User: The target is a DUF6933 domain-containing protein from Gammaproteobacteria.

Target sequence: MIRLHCTKDLLKRLPLQANGRIRTPRHSRVAANDDDLETRLSGWHAKRLLIQRRQCLLFVHDATRFPVFVPAVLKAVFAALDYHFSTSFMNTLLKTGADNELMDRAQAALAPLVCDSVCDRSVQGTMNQMGQDLDYLFDDDRTPVNELTGYRQGAWLADRPCMVKGGKECLWPKQAMRDFLLDQGH

Starting minibinder: MTLKEILIKVAKEEKVYHSKSFINGMADSAENYKSLEKIIKIFRKLLEISRDYFGDDGEEFLN

All structures and binding changes here are computed predictions, not observations.

Assume the binder's tyrosine 53 is mutated to aspartate. Is binding predicted to drop?

Model: Yes, sharply. Tyr53 rests against the target's Pro25, Ala80, Asp82 and Tyr83, and its backbone hydrogen-bonds to Ser28. With aspartate, no reliable binding arrangement emerges. Losing the ring probably empties this site, and a negative charge near the target's Asp82 may add repulsion.

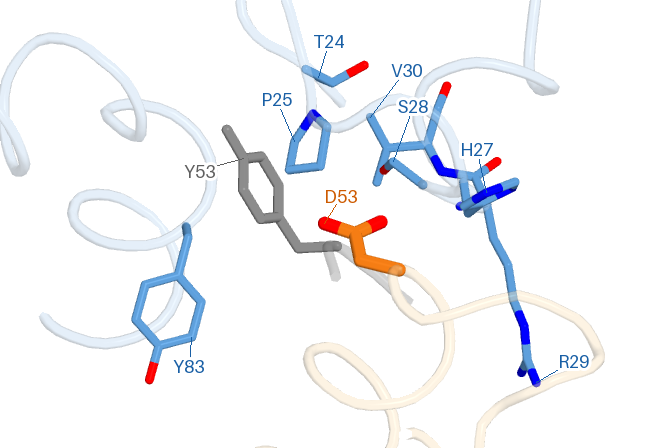
Tyrosine 53 to aspartate, overlaid on the earlier pose near Pro25, Ser28 and Tyr83, with the old side chain gray, the new one orange and target residues blue. These views use one predicted model apiece and draw its polar contacts as dashes; the description keeps to bonds found in a majority of the models.

User: Would you expect lysine 41 to glutamate to loosen the binder's hold?

Model: No, the predicted hold is about the same. Lys41 only grazes the target's Asn100, while glutamate hydrogen-bonds to it, perhaps gaining little because water competes for both partners. The starting design remains the current lead.

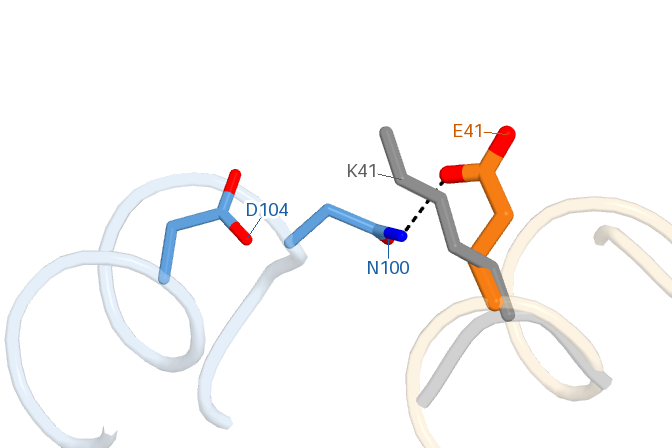
Lysine 41 to glutamate, with the target's Asn100 and Asp104.

User: Does lysine 45 to threonine tend to improve or spoil binding?

Model: Neither, by prediction. Lys45 lies against the target's Asp104 and Gln107, forming a salt bridge with Asp104. Threonine keeps only the Gln107 contact, and the binder's Glu48 loses its hydrogen bond to Gln107. These polar links seem dispensable, but the mutation isn't kept.

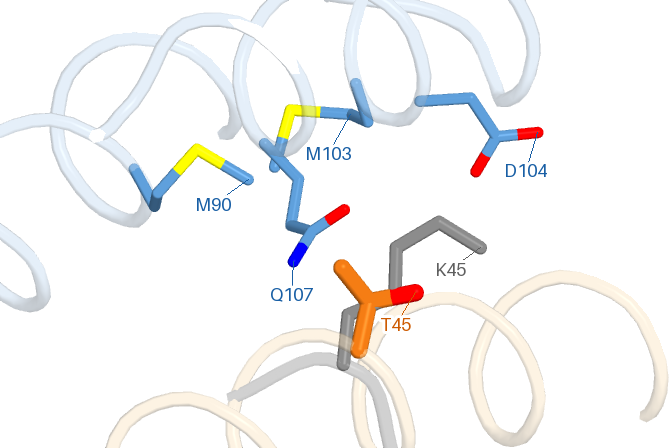
Lysine 45 to threonine, with the target's Met103, Asp104 and Gln107.

User: Would serine 29 to alanine, together with phenylalanine 61 to tyrosine, disrupt binding?

Model: No, the pair enhances predicted binding and gives a new lead. Ser29, in the second helix, hydrogen-bonds to the backbone of the target's Asn91 and touches Leu94 and Lys95; alanine nestles against Asn91 and Leu94. Loop residue Phe61 has no lasting target contact, whereas tyrosine reaches Pro25. The binder's Phe22 also gains the target's Tyr83, and its Asp28 trades a salt bridge with Arg152 for a hydrogen bond to Thr149. Better nonpolar packing may help, but neither mutation can be credited alone.

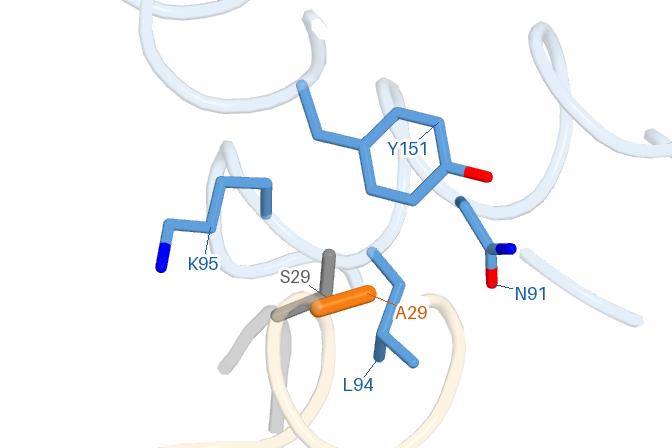
Serine 29 to alanine, with the target's Asn91, Leu94 and Lys95.

User: What happens if we go with glycine 25 to phenylalanine and tyrosine 53 to leucine?

Model: Predicted binding gets much weaker, with no dependable pose. Gly25 sits just within reach of the target's Asn91, Thr149 and Tyr151, where a ring may not fit. Leucine may also fail to cover Tyr53's broad site, which now includes the target's Thr24. Either could be responsible.

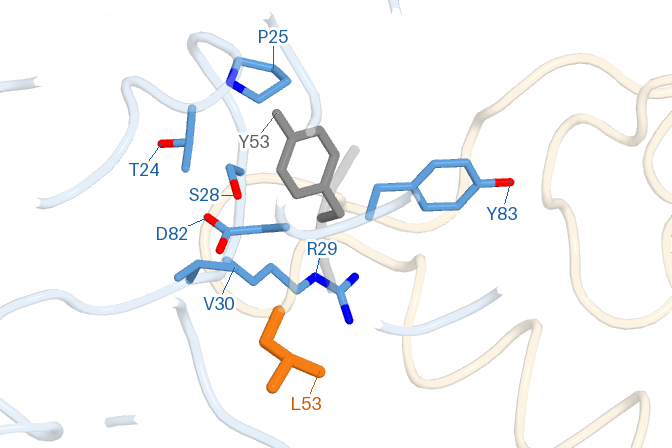
Tyrosine 53 to leucine, overlaid on the earlier pose near the target's Thr24, Pro25 and Tyr83.

User: Assume phenylalanine 54 becomes leucine. Is binding predicted to drop?

Model: Yes. Both side chains touch the target's Tyr83, but with leucine the neighboring Tyr53 leaves the target's Pro25 and Ala80 for Val30, and Ile49 loses Ser86. A new salt bridge from the binder's Asp57 to Arg26 doesn't compensate. The Phe54 ring may brace this end of the third helix.

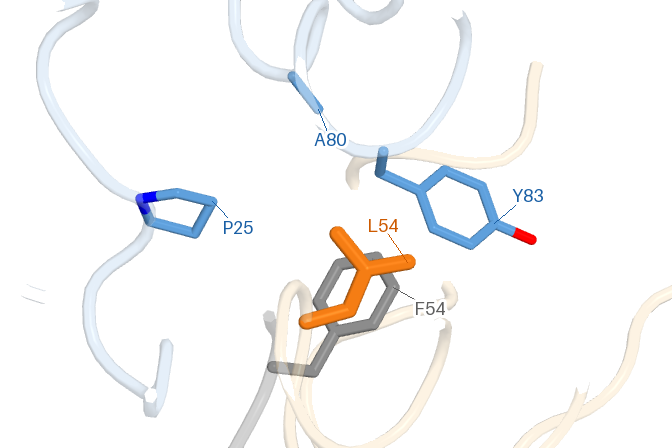
Phenylalanine 54 to leucine, with the target's Pro25, Ala80 and Tyr83.

User: Would you expect serine 50 to alanine to loosen the hold?

Model: No, it is predicted to tighten it, and this variant becomes the current lead. Both residues merely brush the target's Tyr83, so the contacts don't explain the gain. Alanine favors helices more than serine does and may steady the third helix.

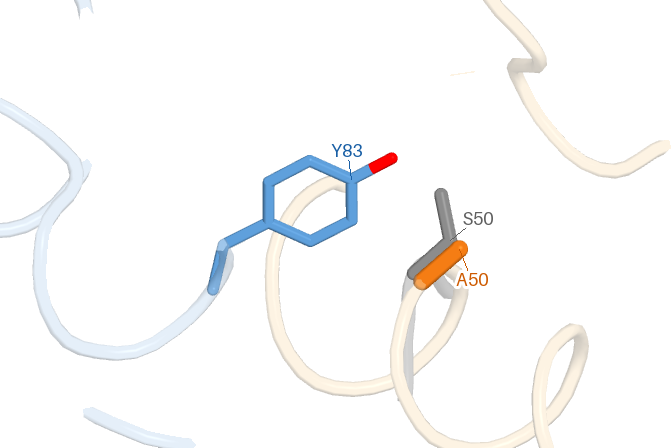
Serine 50 to alanine, with the target's Tyr83.

User: Is alanine 29 to tryptophan likely to improve or spoil binding?

Model: It is predicted to spoil it badly. Ala29 fits against the target's Asn91, Leu94 and Tyr151, and with tryptophan no convincing complex forms. The space probably cannot take such a large side chain.

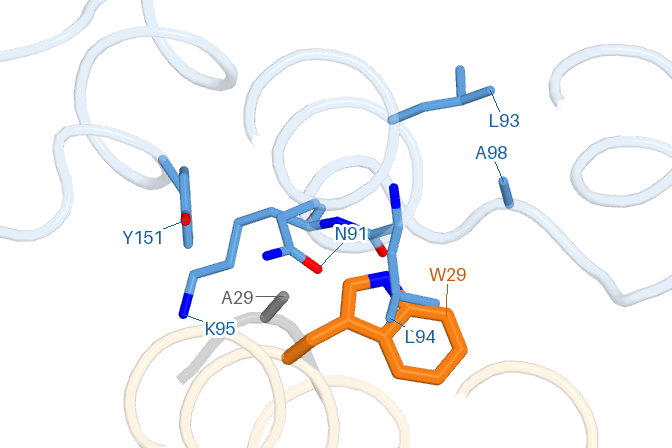
Alanine 29 to tryptophan, overlaid on the earlier pose near the target's Asn91, Leu94 and Tyr151.

User: Would lysine 38 to phenylalanine disrupt binding?

Model: No, modelled binding improves, making this the current lead. Lys38, in the third helix, hardly reaches the target's Asn100, while phenylalanine lies against Leu94, Asp99 and Asn100. The binder's Tyr33 gains a hydrogen bond to the target's Leu94 backbone and contact with Gly97, and its Lys45 bonds to Asn100. The ring plausibly helps bury the greasy Leu94 and settle the nearby loop.

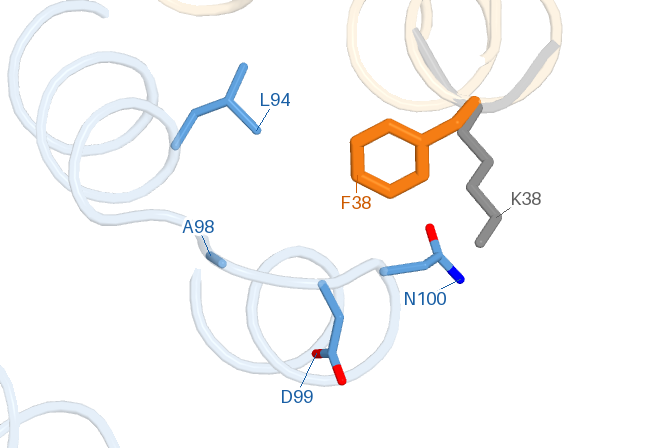
Lysine 38 to phenylalanine, with the target's Leu94, Asp99 and Asn100.

User: What happens with lysine 15 to glycine plus phenylalanine 54 to leucine?

Model: Predicted binding weakens greatly. Loop position 15 has no persistent target contact either way. Leu54 gives up the target's Tyr83 and only skims His27 and Ser28, while the binder's Ala29 loses Leu94 and Ile49 loses Ser86. Leucine alone was unfavorable on an earlier lead; glycine may add unwanted flexibility, though its share is uncertain.

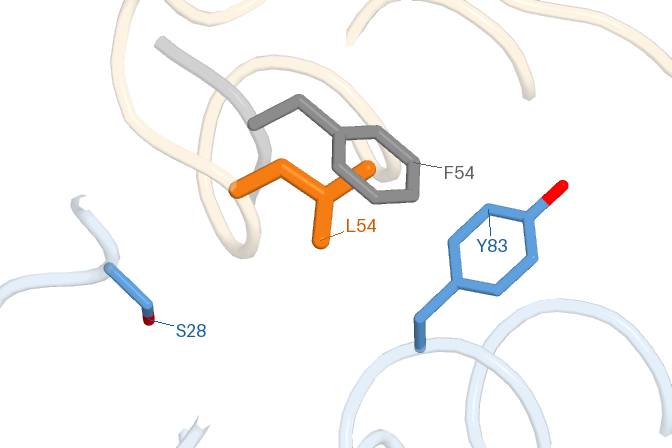
Phenylalanine 54 to leucine, with the target's Ser28 and Tyr83.

User: Assume we introduce methionine 26 to leucine. Is binding predicted to drop?

Model: Yes, it is. Met26 presses on the target's Leu94 from the second helix, whereas leucine makes only glancing contact with Leu94 and Asn91. Farther off, the binder's Asp52 loses its salt bridge to the target's Arg29. Methionine's longer, unbranched chain probably reaches where leucine cannot.

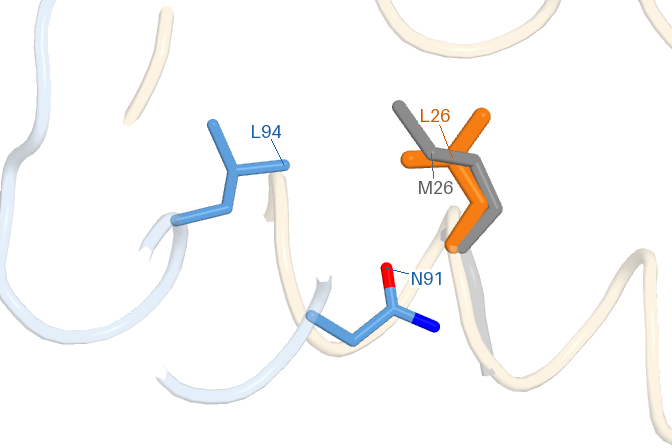
Methionine 26 to leucine, with the target's Asn91 and Leu94.

User: Would you expect isoleucine 42 to valine to loosen the hold?

Model: No, the computed hold is roughly unchanged. Both residues sit against the target's Leu94 and Met103, so the smaller hydrophobic side chain appears sufficient. The current lead keeps isoleucine.

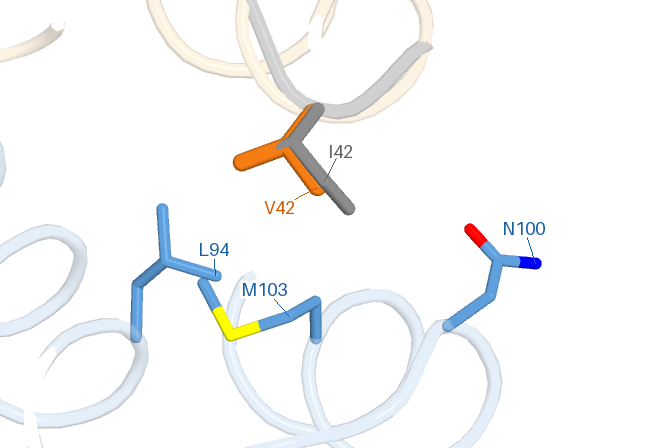
Isoleucine 42 to valine, with the target's Leu94 and Met103.

User: On the current lead, does lysine 41 to glutamate improve or spoil binding?

Model: It seems to do neither in the predictions. Lys41 now rests on the target's Asn100, and glutamate keeps that contact and adds a hydrogen bond. Either charge appears acceptable, and lysine stays.

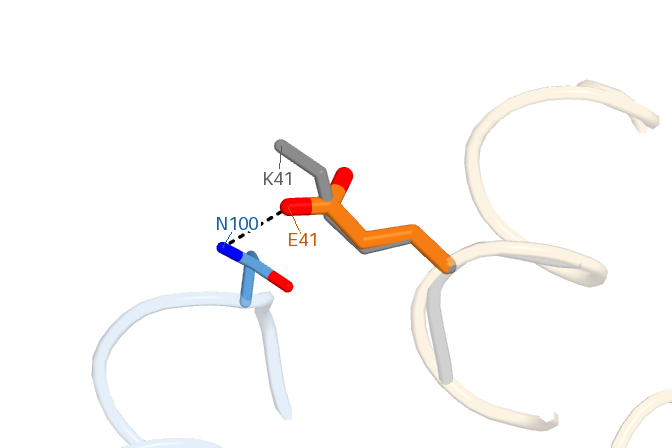
Lysine 41 to glutamate, with the target's Asn100.

User: Would tyrosine 33 to tryptophan disrupt binding?

Model: Yes, predicted binding weakens. Loop residue Tyr33 touches the target's Leu94 and Gly97 and hydrogen-bonds to the backbones of Leu94 and Ala98. Tryptophan touches all three but makes neither bond, suggesting that tyrosine's hydroxyl matters more than extra ring surface.

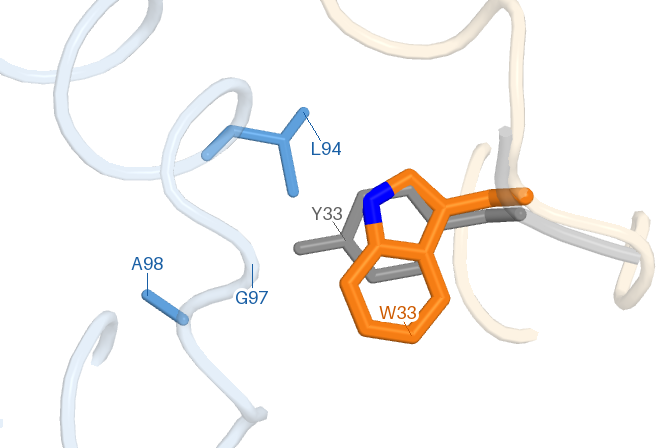
Tyrosine 33 to tryptophan, with the target's Leu94, Gly97 and Ala98.

User: What happens if we go with alanine 30 to serine?

Model: Nothing much is predicted to change. Both residues sit at the fringe of the target's Leu94, where a small hydroxyl apparently neither helps nor interferes. Alanine stays.

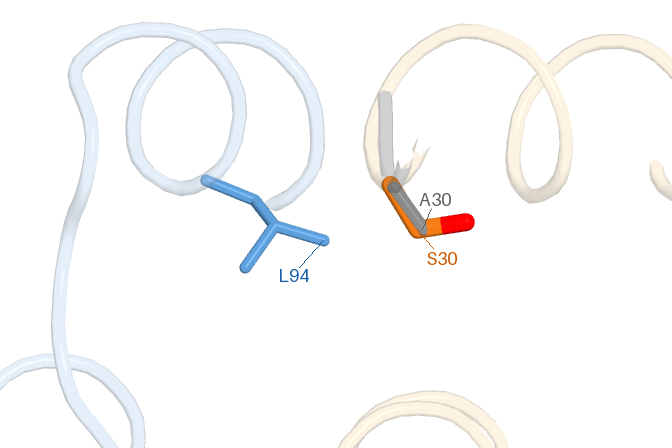
Alanine 30 to serine, with the target's Leu94.

User: Assume aspartate 52 becomes asparagine. Is binding predicted to drop?

Model: No, it is predicted to stay level. Asp52 forms a salt bridge with the target's Arg29 and backbone hydrogen bonds with Ser28, Arg29 and Val30. Asparagine loses the bridge and the Val30 bond but keeps the other two, so the charge seems optional. The lead is unchanged.

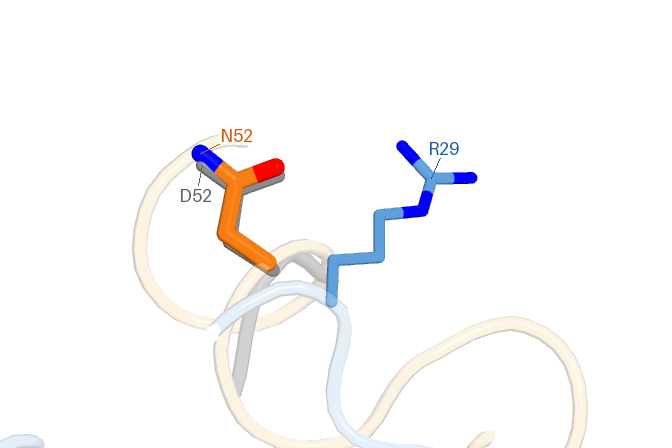
Aspartate 52 to asparagine, with the target's Arg29.

User: Would you expect alanine 29 to serine, with glutamate 48 to aspartate, to loosen the hold?

Model: No, the predicted hold is similar, and the pair isn't kept. Serine retains alanine's contacts with the target's Asn91, Leu94 and Tyr151 and adds a hydrogen bond to Asn91. Asp48 bonds to the target's Gln107 just as Glu48 does. Both swaps look tolerated, although opposing effects could cancel.

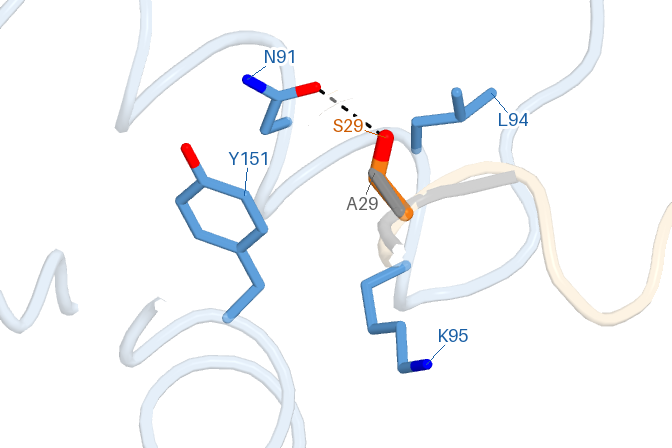
Alanine 29 to serine, with the target's Asn91, Leu94 and Tyr151.

User: Which design is best overall, and what does this target want from a binder?

Model: The best combines serine 29 to alanine, phenylalanine 61 to tyrosine, serine 50 to alanine and lysine 38 to phenylalanine. Its interface is modelled with confidence, and its predicted binding is far better than the starting design's.

Final sequence: MTLKEILIKVAKEEKVYHSKSFINGMADAAENYKSLEFIIKIFRKLLEIARDYFGDDGEEYLN

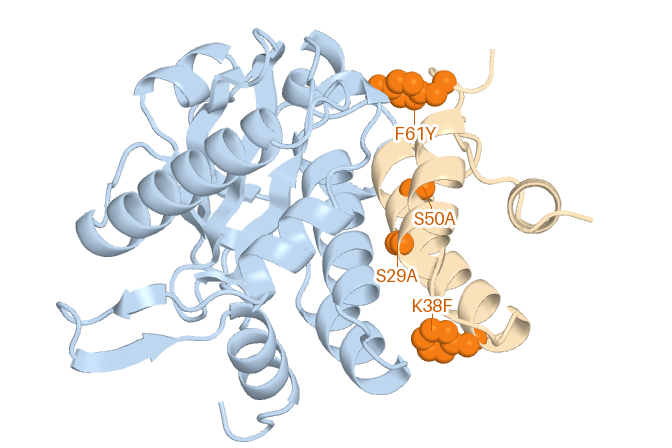
The final complex, with the target pale blue, the binder pale orange and the side chains that differ from the start as orange spheres.

The predictions favor covering two patches. Around the target's Pro25 and Tyr83, they favor the binder's aromatic Tyr53 and Phe54, with helix-friendly Ala50 nearby; Tyr61 joins them, though its own contribution is unresolved. Around the target's Leu94, they favor long, flexible Met26, aromatic Phe38, hydrogen-bonding Tyr33, isoleucine or valine at 42, and a small residue at 29.

The binder's polar positions 41, 45 and 52 tolerate the changes tried, and adding or removing a side-chain hydrogen bond or salt bridge there makes little predicted difference. The predictions argue against losing the rings at 53 and 54, leucine at 26, tryptophan at 29 or 33, and possibly bulk at 25.